The target is a periplasmic heavy metal sensor from Rhizobium.

Target sequence: MKSLSEPDVDELTRGGGWGFAKPAELNGYPGPSHVLQMKDRLGLTDDQLLKVQEAFDLMQARASEEGKVFVEIERKLDAAFRSRAITESELRDLVATAEASRSRLRFIHLAAHLEVTQLLDAGQIAAYGKERGYSK

Starting nanobody, numbered sequentially along the chain: EVQLVESGGGLVQAGGSLRLSCAASGFTNNISLVTWYRQAPGKEREWVAAITRRGRTAYADSVKGRFTISRDNSKNTVYLQMNSLKPEDTAVYYCNVNLRQKFGGLVSYWGQGTQVTVSS

Predicted starting complex, target first:
């Protein structure tokens, strides 16, 4: 498959963010992965840690499976062009299916950022921004 | 040896109810997350509902308010109560289990599926 690199397939299959959460990440909505990596520096309570871990596990499991779906749709699209027999009707259907999957992936990651942000206090969010280099 | 066995599928009229079960055996660690997926003919696999070890639940918008996921830890079994069934709920329903491994993060296991058919 030529439309996705091996690193792209690996990231999608592992449930990685693939750049989908940048609107949240860059605008003061921390994500679960980096929050867990910085748990001690952010001063998470035990209750916050458990809840963030749950949010991460739910997000990662769902994103991994949807990522596999997206990769498979991209394989079908690549194969359809390699056949040299793709029709406009087939193209319309494959593109619609691919974009529906992409939409679900983006929502999965952004929703996890929304949830995690609600679990943190303002001081923790500010510390996150500092640790990530987003604040001056 | 890890095994997941789904049961409770069948044929039901629209508006009816079914209760699916996912019985898990052979797991040495507590299961972190159990998820129901479904796949209708000619469609991609769809996420339906999930329950965490602590009992937190999540649902797809298409089933919210109609389906309830729950678990019985004494039986190591997860249930999906499906009420107000619609023809578009027709699919093979799969149980998916995730464990957080000591190394390498979450590992996924799948059952073989159970057929749900909702007639109009």
């Amino acid at each position: 498959m030529k439309s996705l690199s091996e690193p792209d397939v690996d990231e999608l299959t592992r449930g990685g963010g693939w750049g989908f959460a940048k609107p949240a990440e860059l605008n003061g909505y921390p994500g679960p992965s980096h929050v867990l990596q910085m748990k001690d520096r952010l001063g998470l309570t035990d209750d916050q840690l458990l809840k963030v871990q749950e949010a991460f596990d739910l997000m990662q499991a769902r994103a991994s499976e949807e990522g596999k779906v997206f990769v498979e749709i991209e394989r079908k699209l690549d194969a359809a062009f390699r056949s040299r027999a793709i029709t406009e009707s087939e193209l319309r259907d494959l593109v619609a299916t691919a974009e529906a999957s992409r939409s679900r992936l983006r929502f999965i990651h952004l929703a996890a950022h929304l949830e995690v942000t609600q679990l943190l206090d303002a001081g923790q969010i500010a510390a996150y921004g500092k640790e990530r280099g987003y604040s001056k | 040896e890890v095994q997941l066995v789904e049961s409770g599928g069948g044929l039901v009229q629209a508006g009816g109810s079914l209760r699916l079960s996912c019985a898990a055996s052979g797991f040495t660690n507590n299961i972190s997350l159990v998820t129901w997926y479904r796949q209708a003919p000619g469609k991609e696999r769809e996420w339906v509902a999930a329950i965490t070890r602590r009992g937190r639940t999540a649902y797809a918008d298409s089933v919210k308010g109609r389906f309830t996921i729950s678990r019985d830890n004494s039986k190591n079994t997860v249930y999906l109560q499906m009420n107000s069934l619609k023809p578009e709920d027709t699919a093979v329903y799969y149980c998916n289990v995730n464990l957080r491994q000591k190394f390498g993060g979450l590992v996924s296991y799948w059952g073989q599926g159970t057929q749900v058919t909702v007639s109009s």

All structures here are models, and every effect on binding is predicted from them rather than measured.

## Step 1: Positions 54 and 106

R54N replaces a CDR2 arginine that lies against target Leu50 and forms a salt bridge with Glu54. L106A shortens a CDR3 leucine resting on target Asp57 and Gln60. The variant is a poorer predicted binder than the starting sequence, which remains the parent. Asn54 keeps only the Leu50 contact and Ala106 loses its hold, although binder Arg100 gains target Gln53. Either shortening could be responsible.

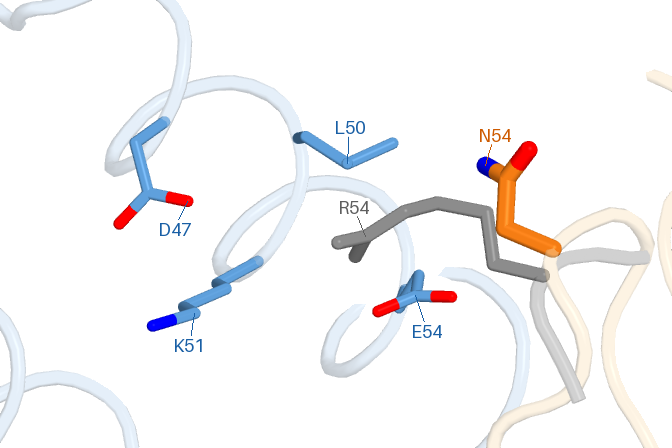
R54N near target Leu50 and Glu54, with the old side chain gray, the new one orange and target residues blue. Throughout, dashed lines are the polar contacts of just the one model drawn; the text goes by what most predictions agree on, which may be fewer bonds.

## Step 2: Positions 33 and 100

In CDR1, L33I alters a leucine that sits against target Asp57, Leu58 and Ala61. In CDR3, R100F removes an arginine paired with that same Asp57. The predicted effect is strongly negative. No reliable binding geometry emerges, so contacts cannot explain the result or apportion it between the mutations.

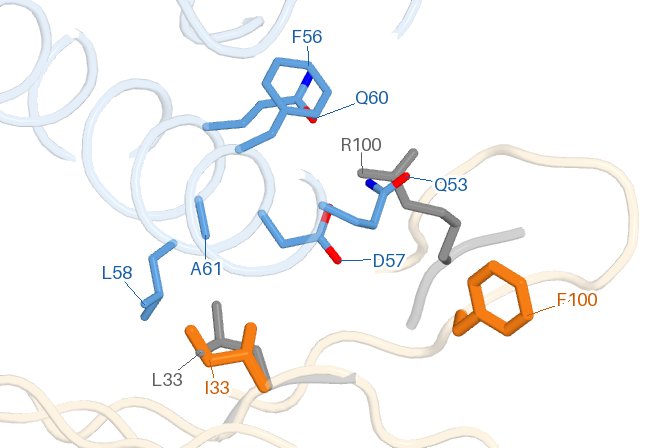
R100F and L33I, laid onto the parent's pose, near target Asp57, Leu58 and Ala61.

## Step 3: Positions 54 and 98

R54F substitutes an aromatic ring for the arginine that meets target Leu50 and Glu54, while N98I replaces a CDR3 asparagine that only grazes target Ala61. The pair is predicted to weaken binding. Ile98 settles against Ala61, but Phe54 retains only Leu50, and binder Leu106 leaves target Asp57. The added nonpolar contact may be too little to offset these losses.

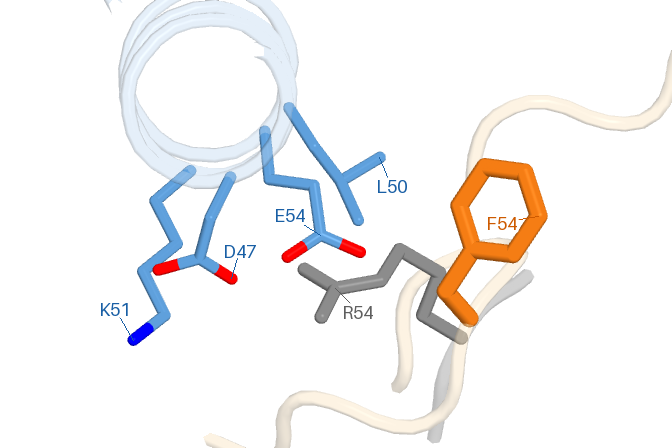
R54F near target Leu50, Lys51 and Glu54.

## Step 4: Positions 56 and 100

Arg56 of CDR2 lies along target Glu54 and Leu58 and forms a salt bridge with Glu115; binder Arg100 pairs with target Asp57. R56S and R100S cut both back to serine, giving a much poorer predicted binder. Ser56 hardly reaches Glu54, and Ser100 makes no lasting contact. Giving up packing and both charge pairs at once probably costs too much, though neither arginine is thereby shown to be essential.

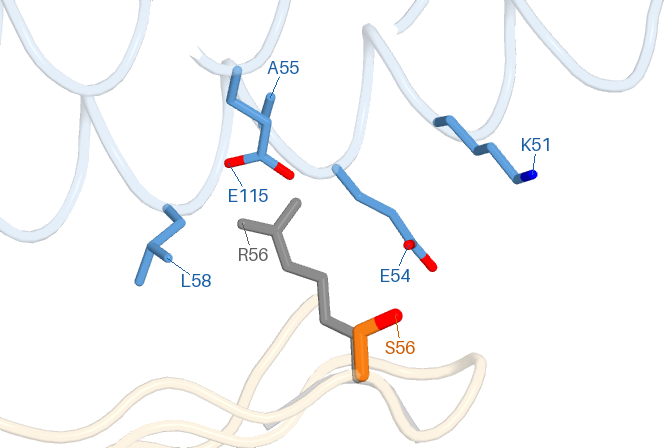
R56S near target Glu54, Leu58 and Glu115.

## Step 5: Positions 32 and 33

S32N enlarges a CDR1 serine that brushes target Asp57, and L33W enlarges the leucine against target Asp57, Leu58 and Ala61. Binding is predicted to weaken sharply. Asn32 gains a hydrogen bond to Asp57, but Trp33 trades Leu58 for Gln60. Farther away, binder Glu44 and Trp110 lose target Val69 and Glu65, respectively. The indole may be too bulky here, disturbing how the nanobody sits on the helix.

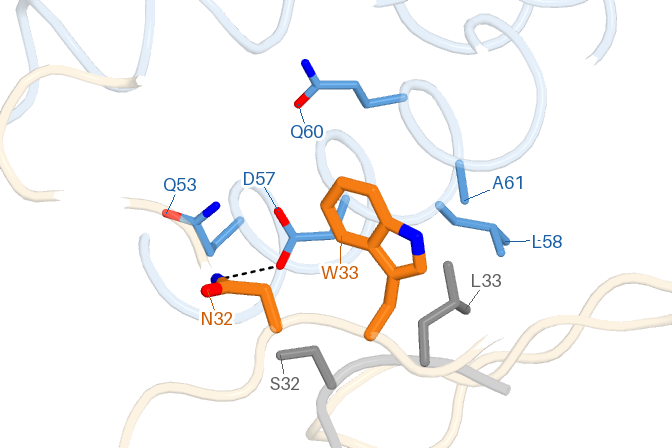
L33W and S32N near target Asp57, Leu58, Gln60 and Ala61.

## Step 6: Positions 33 and 53

L33V shortens the leucine against target Asp57, Leu58 and Ala61, and R53S replaces a CDR2 arginine with no persistent target contact. The predicted effect is positive, and this variant becomes the parent sequence.

Val33 keeps the leucine's partners. Binder Asn98 now rests on target Ala61, and framework Glu44 gains a salt bridge to target Arg104 while leaving Val69; binder Leu106 loses target Asp57. A smaller nonpolar side chain may let the helix sit more snugly, but R53S could also contribute.

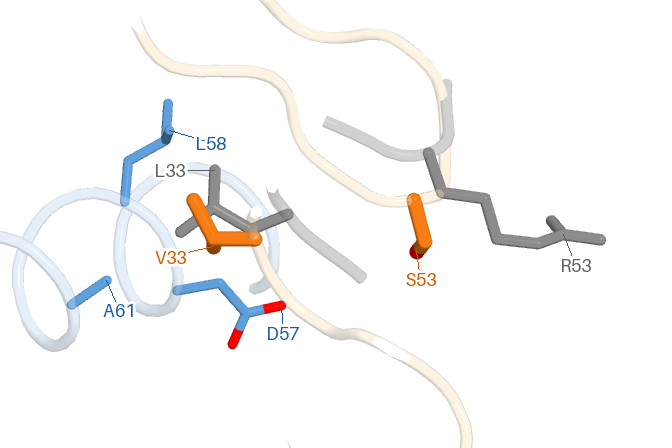
L33V and R53S, with target Asp57, Leu58 and Ala61.

## Step 7: Positions 33 and 106

V33E puts a carboxylate where valine meets target Asp57, Leu58 and Ala61. L106N makes polar the leucine resting on target Gln60. This is a far poorer predicted binder, and the parent stands. Asn106 hydrogen-bonds to target Gln60 and Ser64, and binder Asn98 to target Glu65, but Glu33 lies close to Asp57. Repulsion between these like charges, in a partly nonpolar site, probably outweighs the new bonds.

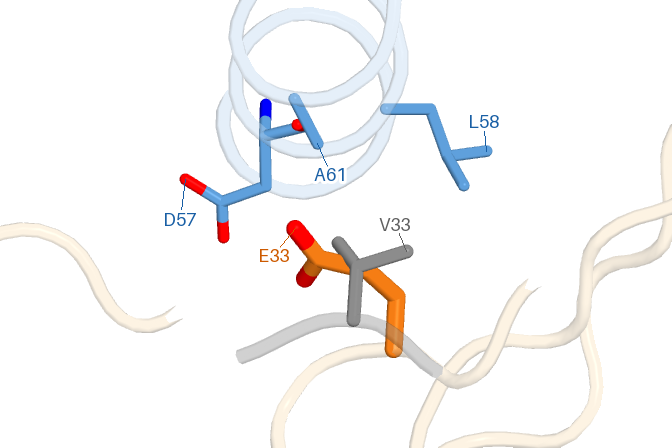
V33E near target Asp57, Leu58 and Ala61.

## Step 8: Positions 32 and 56

S32E changes the serine at the edge of target Asp57, and R56I replaces the arginine spanning target Glu54, Leu58 and Glu115. Together they are predicted to weaken binding. Glu32 brings negative charge near Asp57, while Ile56 retains only Glu54. Both repulsion and lost contact plausibly contribute, despite a new hydrogen bond from binder Ser108 to target Lys68.

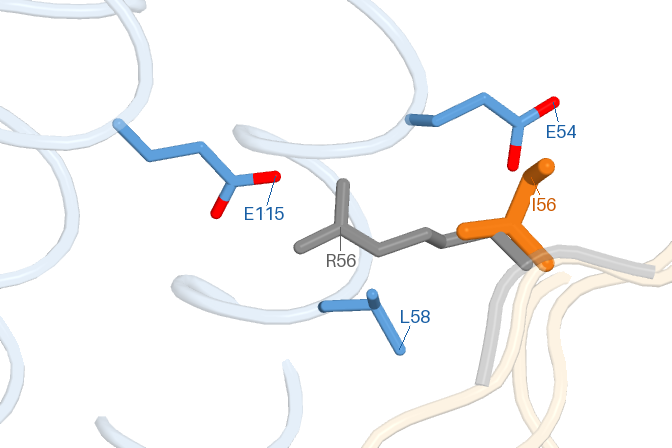
R56I near target Glu54, Leu58 and Glu115.

## Step 9: Positions 104 and 106

G104S and L106T alter CDR3 beside target Gln60, which the glycine skims and the leucine leans on. The predicted effect is neutral, so the parent is kept. Thr106 still contacts Gln60, whereas Ser104 finds no stable partner. Threonine seems able to supply the modest contact made here.

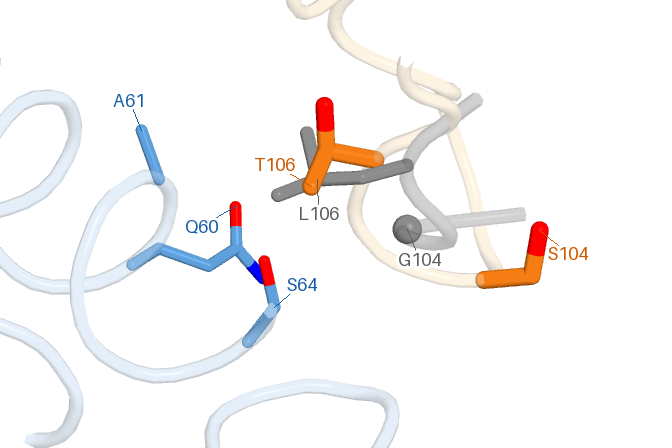
L106T and G104S near target Gln60, Ala61 and Ser64.

## Step 10: Positions 56 and 100

R56E reverses the charge of the arginine that meets target Glu54, Leu58 and Glu115. R100Y replaces an arginine that, in this parent, touches target Phe56, pairs with Asp57 and hydrogen-bonds to Gln60. The predicted effect is large and negative. The complex cannot be modelled with confidence, leaving no contacts to interpret, though a glutamate near target Glu54 and Glu115 would be expected to repel them.

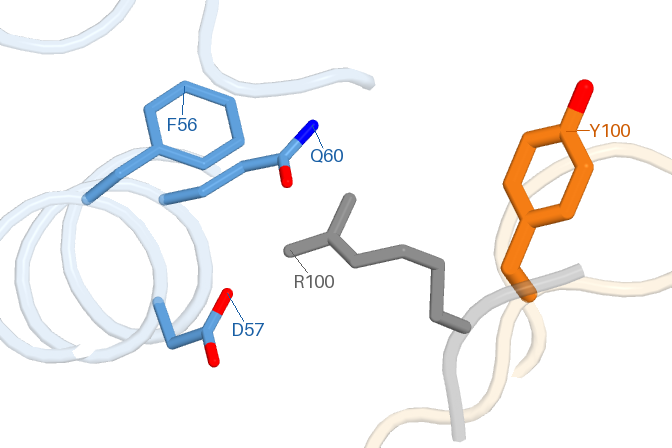
R100Y, laid onto the parent's pose, near target Phe56, Asp57 and Gln60.

## Step 11: Positions 58 and 98

A58G removes a CDR2 methyl group in marginal contact with target Leu58, and N98Q lengthens the asparagine resting on target Ala61. Predicted binding is essentially unchanged, and neither mutation is retained. Gln98 keeps Ala61 and hydrogen-bonds to its backbone and to target Ser64 and Glu65. Such bonds may do little more than replace those the polar groups would make with water.

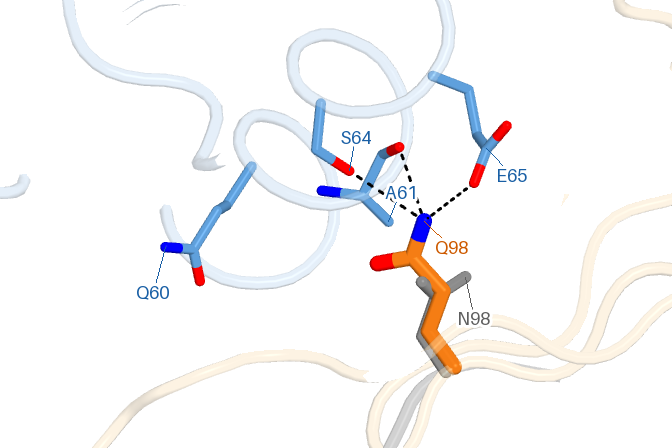
N98Q near target Ala61, Ser64 and Glu65.

## Step 12: Positions 98 and 100

N98R places a long cation where asparagine meets target Ala61. R100M removes the charge from the residue touching target Phe56, Asp57 and Gln60. The mutations are predicted to weaken binding greatly. The nanobody shifts: Arg98 hydrogen-bonds to Gln60, Met100 just reaches target Gln53, and binder Val33 loses target Leu58 and Ala61. The salt bridge to target Arg104 also breaks. Arginine may be too large for position 98, displacing the central contacts.

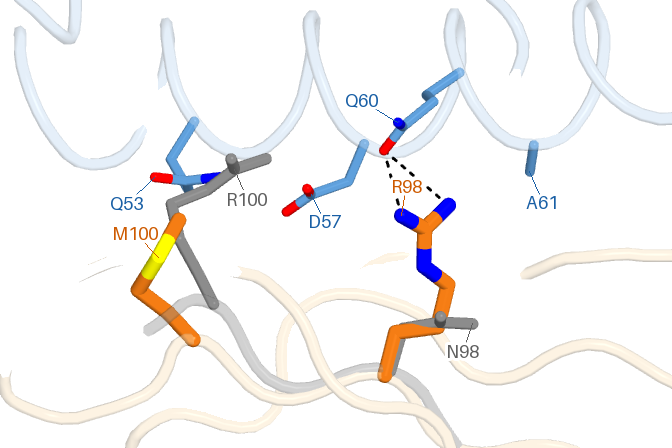
R100M and N98R near target Asp57, Gln60 and Ala61, with the old binder laid onto the new pose.

## Step 13: Positions 52 and 98

T52R replaces a CDR2 threonine that hydrogen-bonds to target Glu54 and lies against both it and Leu58. N98Y replaces the asparagine on target Ala61. The result is a much poorer predicted binder. No dependable pose is found, so crowding by these larger side chains remains a conjecture.

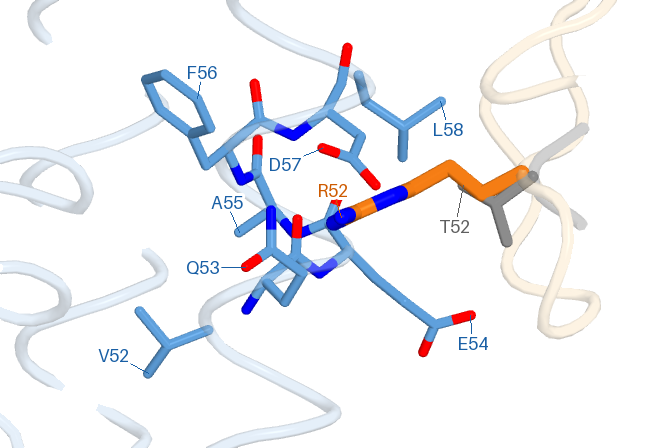
T52R, laid onto the parent's pose, near target Glu54, Ala55 and Leu58.

## Step 14: Positions 50 and 54

A50W expands a CDR2 alanine that grazes target Leu58, and R54M replaces the arginine lying against target Leu50 and Glu54. The predicted effect is negative. Trp50 reaches target Leu58 and Arg62, while Met54 contacts target Lys51 and Glu54. However, binder Thr52 loses Leu58, and framework Glu44 switches from target Arg104 to Lys76. The tryptophan may gain its contacts at its neighbors' expense.

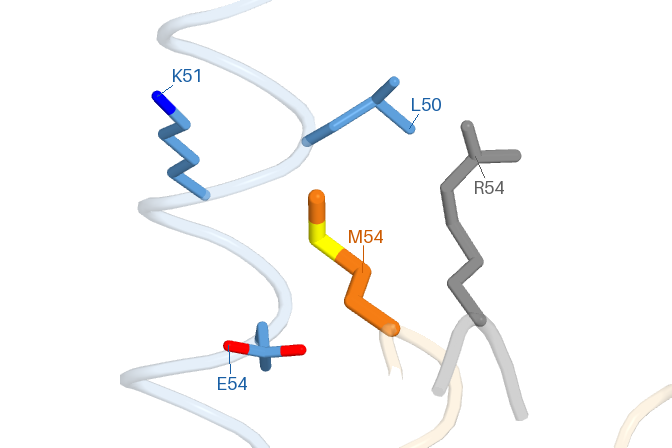
R54M near target Leu50, Lys51 and Glu54.

## Step 15: Positions 50 and 54

A50P changes the alanine bordering target Leu58, and R54F changes the arginine on target Leu50 and Glu54. The variant is neither a better nor a poorer predicted binder, and the parent stays. Pro50 makes firmer contact with Leu58, while Phe54 keeps only Leu50, so gain and loss may cancel. R54F also appears in step 3, but the different parent and accompanying mutation prevent a clean comparison.

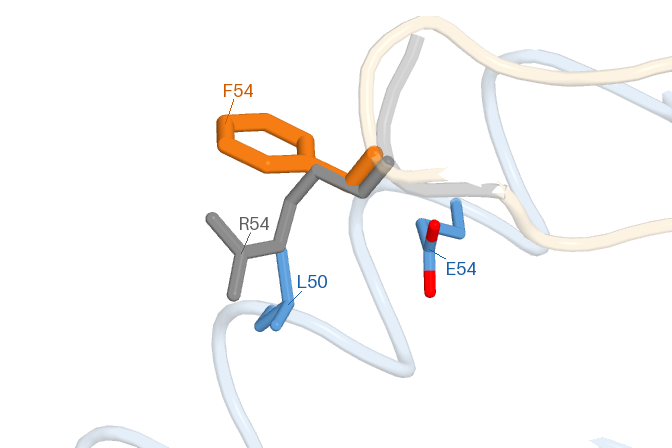
R54F near target Leu50 and Glu54.

## Step 16: Positions 100 and 106

R100D reverses the charge of the arginine engaging target Phe56, Asp57 and Gln60, and L106I reshapes the leucine on Gln60. There is no appreciable predicted effect, and the parent is unchanged. Asp100 has no sustained contact, while Ile106 keeps Gln60 and adds target Arg14. The salt bridge to Asp57 thus appears dispensable, at least alongside Ile106. The earlier declines involving position 100 may owe much to the accompanying mutations.

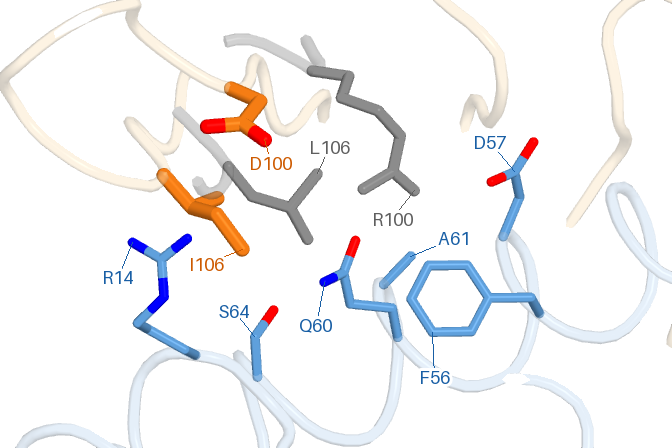
L106I and R100D near target Arg14, Asp57 and Gln60.

## Step 17: Positions 50 and 56

A50G trims the alanine just within reach of target Leu58, and R56N shortens the arginine touching target Glu54, Leu58 and Glu115. Predicted binding stays about level, so neither is carried forward. Gly50 still skims Leu58, and Asn56 retains only Glu54. The contacts do not explain this tolerance, but it suggests that the Glu115 salt bridge is also optional.

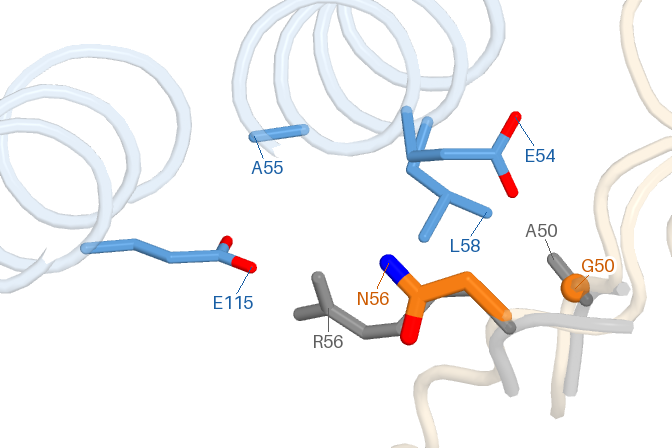
R56N and A50G near target Glu54, Leu58 and Glu115.

## Step 18: Positions 52 and 56

T52A removes the hydroxyl that hydrogen-bonds to target Glu54 from a residue that also touches Leu58. R56M replaces the arginine spanning target Glu54, Leu58 and Glu115. The pair is predicted to strengthen binding, and both mutations are kept.

Ala52 still rests on Glu54 and Leu58, and Met56 lies across target Lys51, Glu54, Ala55 and Leu58. The backbones of binder Ser53, Arg54 and Met56 now hydrogen-bond to Glu54, as does the Ser53 side chain. Alanine may make room for the loop to close around the carboxylate while flexible methionine covers the adjacent surface, although their contributions cannot be separated.

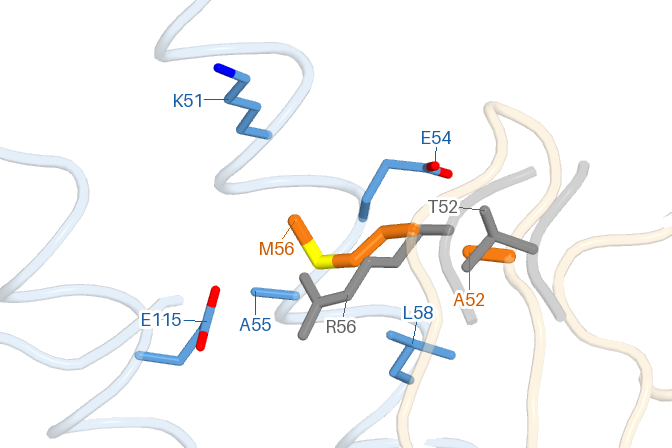
R56M and T52A near target Lys51, Glu54, Ala55 and Leu58.

## The resulting design

The best design overall carries L33V, T52A, R53S and R56M. It is a better predicted binder than the starting nanobody, with a confidently modelled interface.

Final sequence: EVQLVESGGGLVQAGGSLRLSCAASGFTNNISVVTWYRQAPGKEREWVAAIASRGMTAYADSVKGRFTISRDNSKNTVYLQMNSLKPEDTAVYYCNVNLRQKFGGLVSYWGQGTQVTVSS

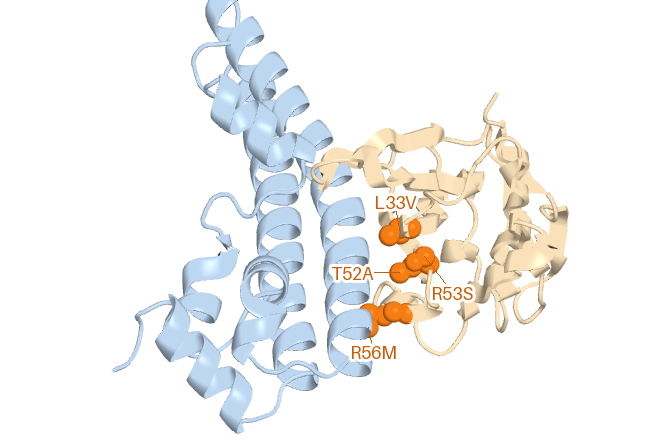
The final complex, with the target pale blue, the binder pale orange and the mutated side chains as orange spheres.

## What the target wants

The predictions favor a close fit along the acidic helical face running from target Glu54 to Glu65. Because mutations come in pairs, the preferences at individual positions are inferences.

Target Glu54 is best served by hydrogen bonds from the CDR2 backbone at positions 53 to 56, assisted by Ser53. Beside it, target Leu58 and Ala61 favor compact nonpolar side chains, with valine at binder position 33 and alanine at 52. Flexible methionine at binder position 56 extends this packing to target Lys51 and Ala55.

In CDR3, a modest amide at position 98 suits target Ala61, and leucine, isoleucine or threonine at 106 suits target Gln60. Binder Arg100 pairs with target Asp57 but appears replaceable. The framework completes the interface: Tyr37, Arg45 and Trp110 meet target Glu65, Trp47 meets target Arg62, and Glu44 pairs with target Arg104.

The predictions disfavor acidic side chains at binder positions 32, 33 and 56, which face target carboxylates, and bulky ones at 33, 50, 52 and 98. Extra hydrogen bonds or salt bridges do not by themselves ensure stronger predicted binding; the favored designs preserve the close packing around target Leu58 and Ala61.